Single and paired replacements in a minibinder against a YhcH/YjgK/YiaL family protein

The target is a YhcH/YjgK/YiaL family protein from Collinsella tanakaei.

Target sequence: MIYGALEDLPRYRGFCRSLDVLIDWLAENDPASLDVGSHAILGDKVFANVMAPTTRPEEGAHYETHRRYHDLQIDVEGRESFKVSQGETTLVEPFNEADDFELVDAVNGIAGDLDKGRFAIFVANEPHMPTLEFPGDGAAPVKKICFKLIADEFFDE

Starting binder sequence: LAELIKRELREKLALFPSRVPGVPAGRKSLRDADRAGSPEARARHIQDAIANLISAIRYVLRELQ

This is the structural model for those sequences.
């Protein structure tokens, strides 16, 4: 994962072609102005999923992974906690090729948080558990964006 | 009622290729609605699913032009 201040995102130019596309788009567009829904930036290679979910407890939650896309996640309103694992995983639901989605449990992880002005990139194949309750907040509404960034090995398909 | 709405949204999303922006996100929102801890959280997830279906329709319409 990569975690930092959104204003510093351009220092990661060169990580992958999709991120460079997003960095250029962010220079001309305010993501906070996007309505809930999906917004194409470069066809199906780079797009924004804008969501207005309610945060959930960690108890009973599972990690998710993606094989084709990296996730760059930001919160434009509210705050959340997330977990990311680098440890061994146990399958909960098999890979869904149509949704680029797998559900797993993992034994190790680090925790972080997101609020306005920060980003997290969860790379392809990296188990992540976003949209968790921030300590002390309980279940709370957020407005967040998951930018989907196609991984370089799939960019020219 | 909520179960009927979720079923209808799943059926409509299934009309589109999975790579259309909005389709996987809409299906994710419906899975989140199934696991929601309150009626308010479920409603927000269903609203997100509706927005993603509309986004998928708009994307396809632009591709036809």
């Amino acid at each position: 994962m990569i975690y930092g201040a959104l204003e510093d995102l351009p220092r990661y130019r060169g990580f992958c072609r999709s991120l460079d596309v997003l960095i250029d788009w962010l220079a001309e567009n305010d993501p906070a102005s996007l309505d809930v829904g999906s917004h194409a930036i470069l066809g199906d290679k780079v797009f924004a999923n804008v969501m207005a979910p309610t945060t959930r407890p960690e108890e009973g939650a599972h990690y998710e992974t993606h094989r084709r896309y990296h996730d760059l996640q930001i919160d434009v309103e509210g705050r959340e906690s997330f977990k990311v694992s680098q440890g061994e995983t146990t399958l909960v639901e098999p890979f869904n090729e149509a949704d680029d989605f797998e559900l797993v449990d993992a034994v190790n992880g680090i925790a972080g948080d997101l609020d306005k002005g920060r980003f997290a990139i969860f790379v392809a194949n990296e188990p992540h558990m976003p949209t968790l309750e921030f300590p002390g907040d309980g279940a709370a509404p957020v407005k967040k964006i998951c930018f989907k960034l196609i991984a370089d090995e799939f960019f020219d398909e | 009622l909520a179960e009927l709405i979720k079923r209808e949204l799943r059926e409509k999303l299934a009309l589109f290729p999975s790579r259309v922006p909005g389709v996987p996100a809409g299906r994710k929102s419906l899975r989140d609605a199934d696991r929601a801890g309150s009626p308010e959280a479920r409603a927000r997830h269903i609203q997100d699913a509706i927005a993603n279906l509309i986004s998928a329709i708009r994307y396809v319409l632009r591709e036809l032009q």

All structures and effects described here are computed predictions, and none has been confirmed by experiment.

The first mutant, A51G, removes a methyl group in the binder's third helix that rests against target Val36. Predicted affinity falls sharply, and the starting sequence remains the working design. No reliable binding arrangement emerges. Glycine probably costs both a small hydrophobic contact and some helix stability.

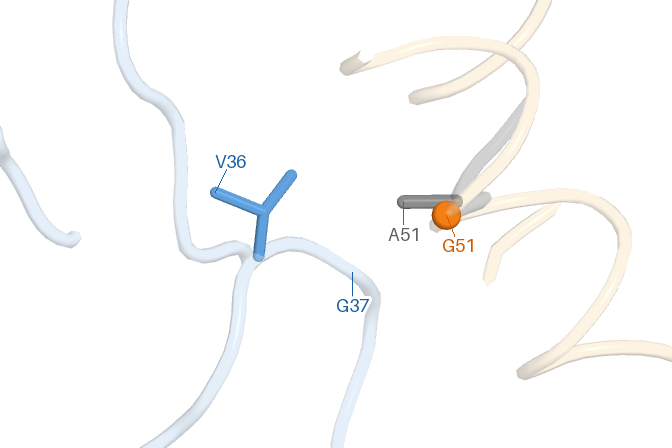
A51G beside target Val36 and Gly37, with the old side chain in gray, the new one in orange and target residues in blue. Here and below, any dashes link polar atoms that lie close in one sampled model; a bond that most other predictions lack is treated as absent in the text.

Q47R alters a glutamine in the same helix that has no consistent contact with the target. Predicted affinity is essentially unchanged, and the replacement is not kept. The arginine also finds no partner, which may explain the indifference, although binder Tyr59 loses its contact with target Gly43.

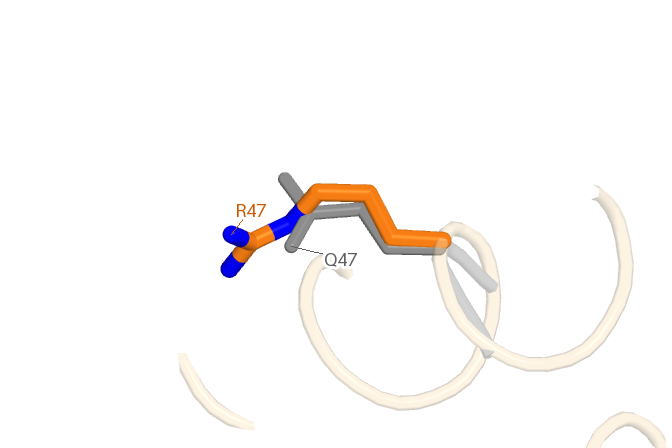
Q47R, with no target residue near enough to be drawn.

P24V replaces a proline in the binder's second helix that only grazes target Ala98 and Asp99. Predicted affinity increases, and this mutant becomes the working design. Val24 lies against target Asp99, suggesting that its compact, branched side chain fills space the proline ring left open.

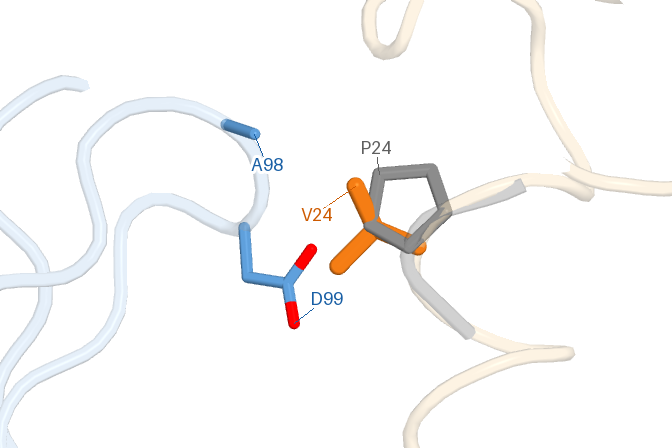
P24V beside target Ala98 and Asp99.

V24H+D48M changes that valine together with binder Asp48, which in the working design lightly brushes target Val36 and Ala52 from the third helix. The mutant ranks far lower and is discarded. It has no dependable modelled position on the target. Histidine may be too bulky beside target Asp99, or methionine a poor substitute for a short polar group, but the two effects cannot be separated.

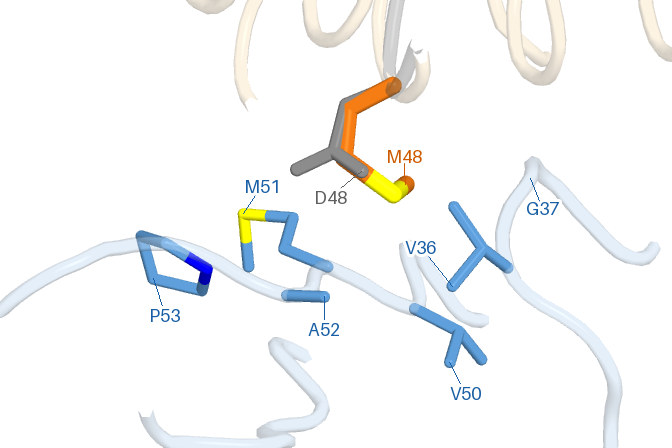
D48M, laid onto the earlier design's pose, with target Val36, Gly37 and Val50 to Pro53.

A51F+Y59Q alters two residues of the third helix: Ala51, against target Val36, and Tyr59, against target Ala40 and Gly43. The pair is predicted to destabilize the complex severely and is dropped. No credible arrangement is found. Loss of the flat tyrosine ring and crowding by the new phenylalanine are both possible causes.

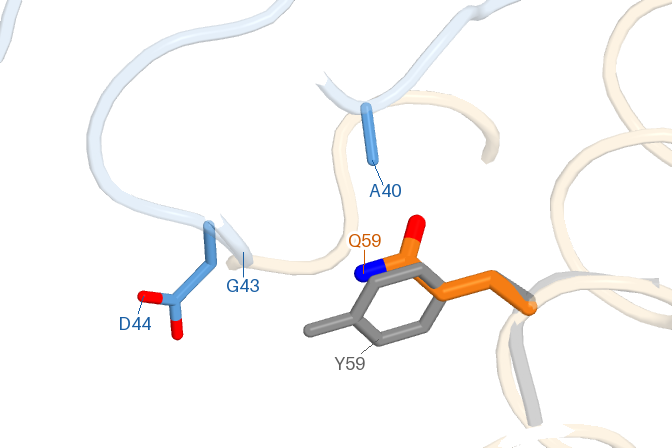
Y59Q, laid onto the earlier design's pose, with target Ala40, Gly43 and Asp44.

A51G is next made in the Val24 background, where binder Ala51 still meets target Val36. Predicted affinity again decreases steeply, so the alanine stays. This time a complex is modelled, with Gly51 scarcely reaching target Val36 and Gly37. Binder Ala41 and Asp48 gain contacts, while binder Arg19 and Pro21, in the loop before the second helix, lose some. A missing methyl group and a more flexible helix may thus disturb distant parts of the interface.

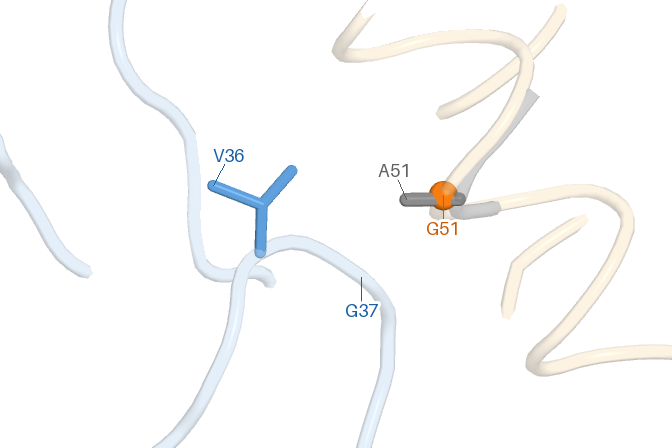
A51G in the Val24 background, with target Val36 and Gly37.

Q47R is also repeated in this background, where binder Gln47 still lacks a steady partner. The mutant ranks level with the working design and is set aside. Arg47 forms no lasting contact either, consistent with a position outside the interface.

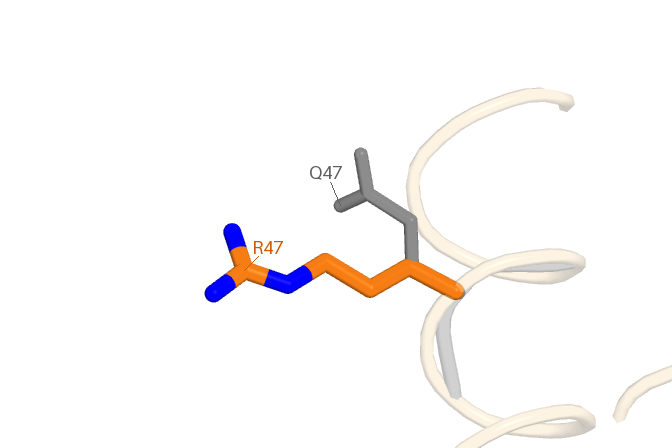
Q47R in the Val24 background, with no target residue within drawing range.

V24L lengthens the binder side chain that lies against target Asp99. Predicted affinity drops markedly, and valine is retained. The binder no longer adopts a trustworthy pose. Since valine improves on proline and leucine does not, the site appears to reward a close fit more than hydrophobicity as such.

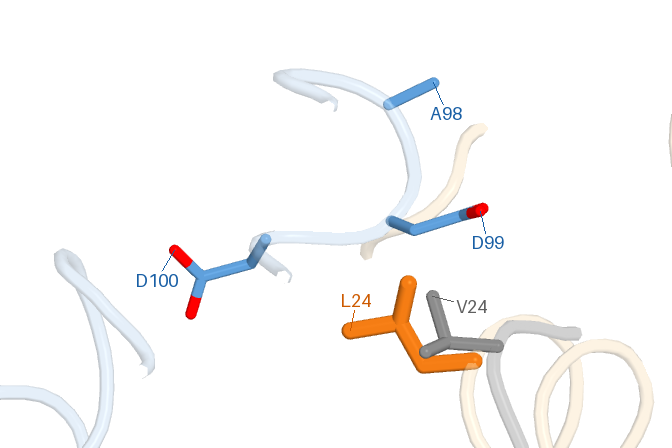
V24L with target Ala98, Asp99 and Asp100.

R19E reverses the charge of a binder loop residue that lies against target Asp44, forms a salt bridge with target Glu157 and sits near the like charge of target Arg68. The mutant ranks much lower and is not carried forward. Its placement on the target is unresolved. Any relief of repulsion from Arg68 is probably outweighed by putting a carboxylate near two acidic target residues.

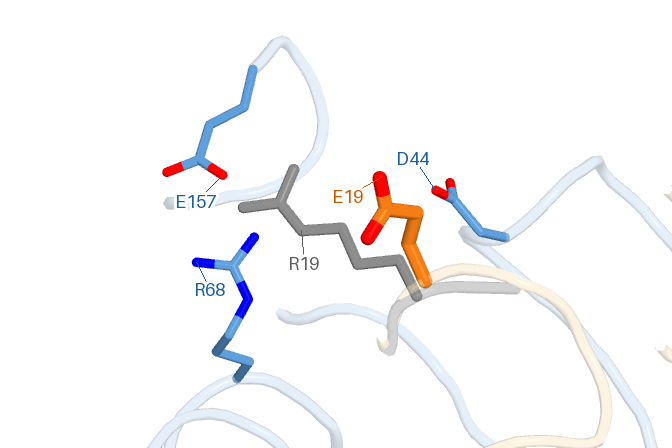
R19E, laid onto the earlier design's pose, with target Asp44, Arg68 and Glu157.

R19W+R44M replaces the same loop arginine and binder Arg44, in the third helix, which touches target Ala52 and hydrogen bonds to its backbone. Predicted affinity falls heavily, and both arginines are kept. No convincing complex results. The mutant gives up two positive charges and the means to form both the salt bridge and the hydrogen bond, so either replacement could be responsible.

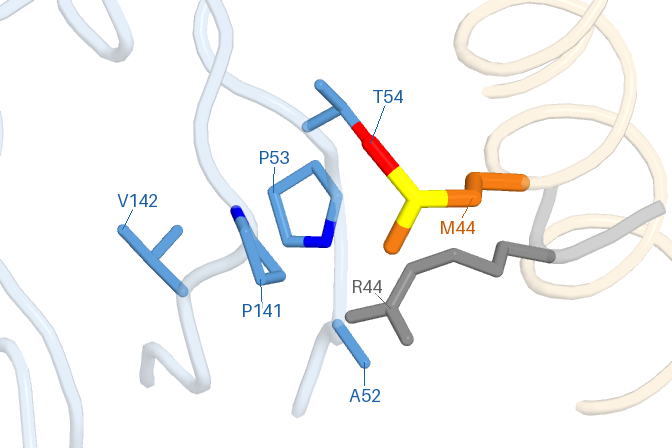
R44M with target Ala52, Pro53, Thr54, Pro141 and Val142.

A25V+Y59K combines a change at binder Ala25, which skims target Ser38 and Asn49 from the second helix, with one at binder Tyr59, over target Ala40 and Gly43. This pair is predicted to destabilize the complex strongly and is rejected. The binder's position is again uncertain. Both mutants that remove Tyr59 fare badly, hinting that the ring matters, but each carries a second replacement that could account for the loss.

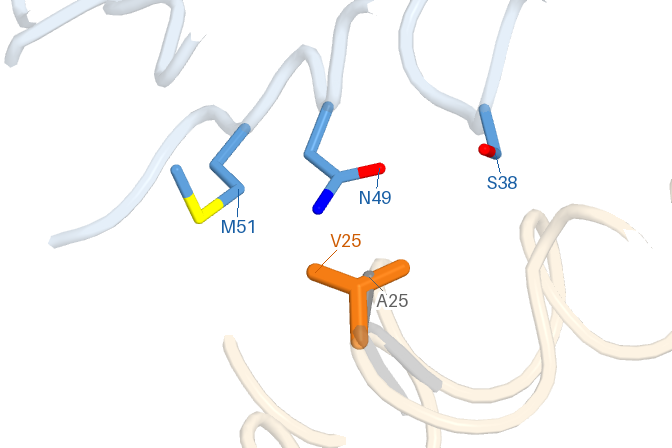
A25V with target Ser38, Asn49 and Met51.

Q47R+R62E changes two residues of the binder's third helix, neither in regular contact with the target. Predicted affinity rises, and the double mutant becomes the working design. Neither new side chain engages the target, and binder Arg19 loses both its proximity to target Arg68 and its salt bridge with target Glu157. Because Q47R alone is neutral, the gain seems to require R62E, by itself or in combination. The contacts do not explain it.

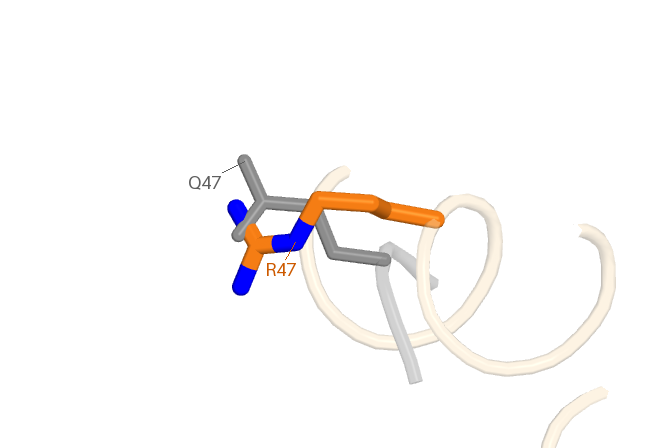
Q47R from the double mutant, with no target residue close enough to show.

P21A+R27K alters binder Pro21, which sits in the loop against target Asp44 and Phe47, and binder Arg27, which forms a salt bridge from the second helix to target Asp99. The mutant ranks far lower and is abandoned. The binder docks differently, with Ala21 now against target Gly37 and Asn49 and its backbone hydrogen bonded to target Ser38. Lys27 preserves the salt bridge, so loss of the rigid proline is a plausible cause, though it is not tested alone.

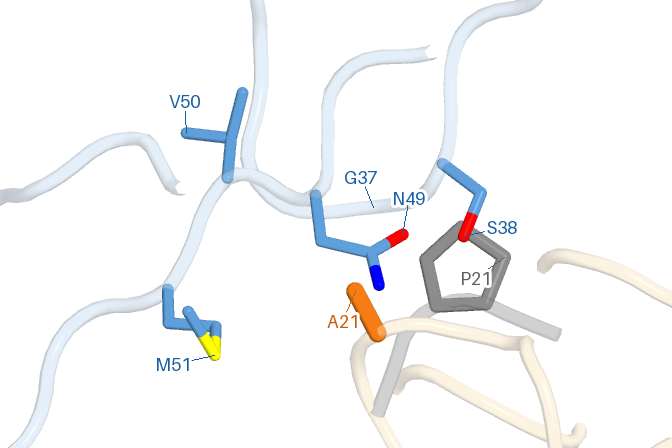
P21A, with the old binder laid onto the new pose, beside target Gly37, Ser38 and Asn49 to Met51.

N52F replaces an asparagine in the binder's third helix that hydrogen bonds to both the backbone and side chain of target Ser38. Predicted affinity increases greatly, and Phe52 joins the working design. The ring covers target Gly37, Ser38, Asn49 and Met51. Binder Ala25, Ala41 and Arg44 also gain contacts with target Asn49, Thr54 and Pro141, respectively, while binder Arg19 stops packing against target Asp44. Glycine's lack of a side chain probably leaves a hollow on these target strands, with methionine offering a nonpolar edge. Filling it appears to be worth more than the surrendered hydrogen bonds.

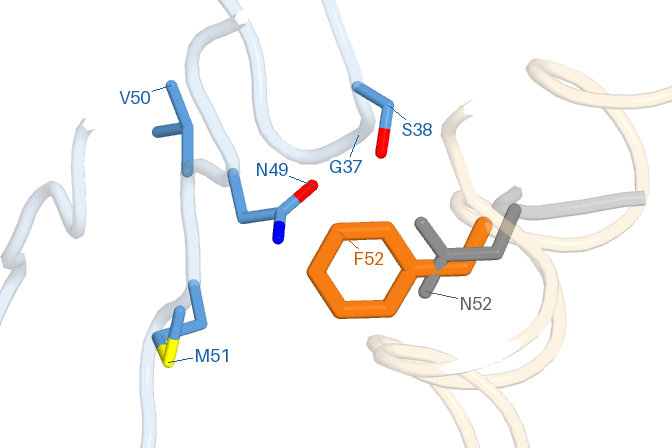
N52F with target Gly37, Ser38, Asn49, Val50 and Met51.

F52W enlarges the binder ring that covers this patch. Predicted affinity decreases sharply, so phenylalanine stays. Trp52 touches the same four target residues, but binder Ala25 and Ala41 lose their contacts, and binder Arg44 loses its hydrogen bond to the backbone of target Ala52. The larger indole probably props the neighboring binder surface away from the target.

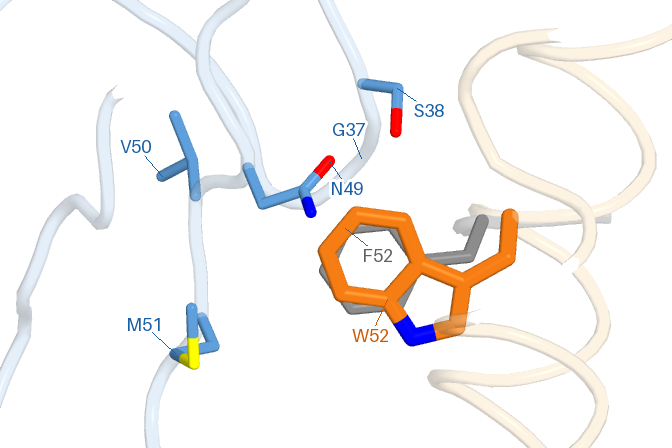
F52W with target Gly37, Ser38, Asn49, Val50 and Met51.

S18A+S55N replaces two binder serines: Ser18 in the loop, at target Ala98, and Ser55 in the third helix, at target Ser38. Each touches its partner and hydrogen bonds to its backbone. The mutant ranks much lower, and the serines are retained. Ala18 keeps the contact without the hydrogen bond, whereas Asn55 keeps its hydrogen bond but packs against target Gly37. Binder Pro21 leaves target Asp44 and Phe47, and the backbone of binder Gly22 releases target Ser38. The loop seems to be unseated, whether by the lost hydroxyl or the larger asparagine.

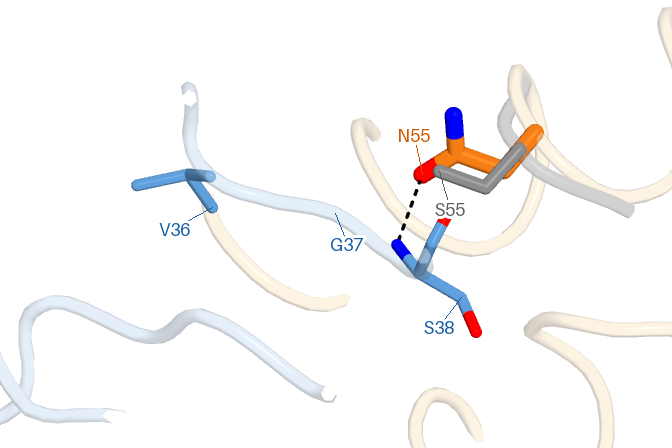
S55N with target Val36, Gly37 and Ser38.

R44F replaces the binder arginine that lies along target Ala52 and Pro141 and hydrogen bonds to the Ala52 backbone. Predicted affinity falls, and the replacement is not adopted. Phe44 makes only glancing contact with target Ala52, while binder Ala41 and Asp48 lose their packing on target Thr54 and Ala52. This site apparently needs arginine's reach and hydrogen bond donors, which a phenyl ring cannot supply.

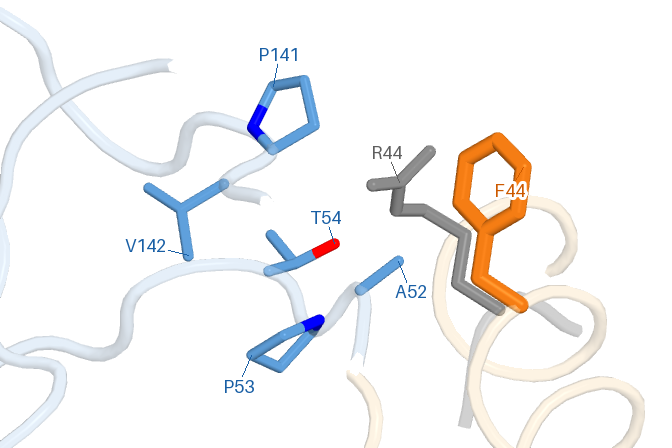
R44F with target Ala52, Pro53, Thr54, Pro141 and Val142.

P21L+D48W changes binder Pro21, against target Asp44 and Phe47, and binder Asp48, which now touches target Val36, Met51 and Ala52 and hydrogen bonds to the Ala52 backbone. The pair is predicted to destabilize the complex substantially and is discarded. Leu21 keeps the proline's partners and adds target Ala40, while Trp48 lies on target Ala52 and Pro53 without the hydrogen bond. The binder shifts, losing the Ala25 and Ala41 contacts and the Arg44 hydrogen bond. Excess bulk at either position could be the reason.

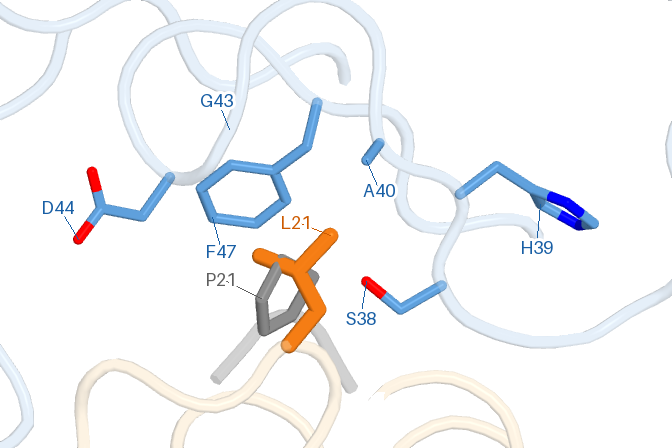
P21L with target Ser38, His39, Ala40, Gly43, Asp44 and Phe47.

A51Q lengthens the binder residue resting on target Val36. Predicted affinity holds steady, and the working design keeps alanine. Gln51 maintains the same contact. Taken with the glycine mutants, this suggests that the position needs a helix-compatible side chain to meet Val36 but gains nothing from extra length.

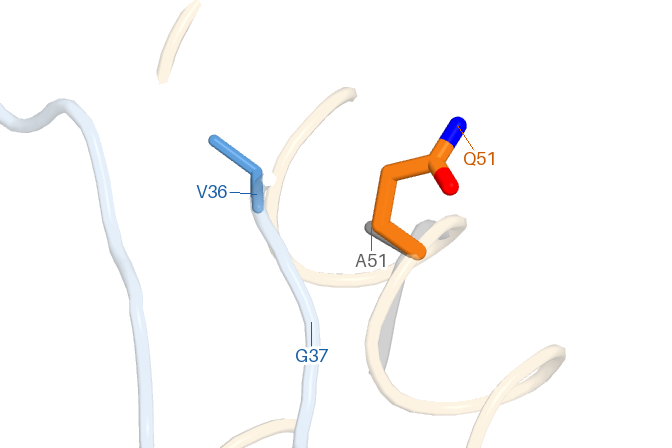
A51Q with target Val36 and Gly37.

The best design overall carries P24V+Q47R+N52F+R62E. It ranks far higher than the starting binder, and its interface is predicted with confidence.

Final binder sequence: LAELIKRELREKLALFPSRVPGVVAGRKSLRDADRAGSPEARARHIRDAIAFLISAIRYVLEELQ

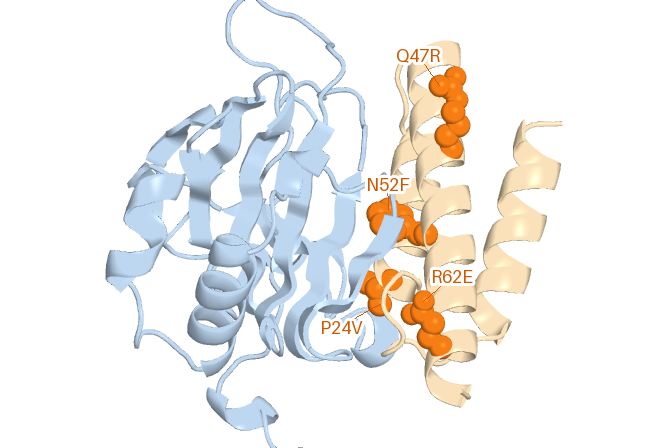
The final complex, with the target in pale blue, the binder in pale orange and side chains that differ from the start as orange spheres.

The predictions favor a binder whose third helix fits closely over the target's strands. Binder position 52 is best served by phenylalanine, covering target Gly37, Ser38, Asn49 and Met51. Position 51 needs a side chain against target Val36, with alanine sufficient, and position 44 favors arginine, which reaches the backbone of target Ala52. Away from this helix, position 24 favors a compact valine against target Asp99, and position 19 an arginine, which ends up in a salt bridge with target Asp44. Glu62 with Arg47 is favored for reasons the contacts do not reveal.

Support for other binder residues is weaker because they change only in pairs. The predictions favor keeping the short hydrogen-bonding side chains of Ser18, Asp48 and Ser55, the rings of Pro21 and Tyr59, the small Ala25, and the positive charge of Arg27 at target Asp99. They disfavor glycine at 51, an acid at 19, phenylalanine at 44, and larger side chains where the fit is already close, as with leucine at 24 and tryptophan at 52.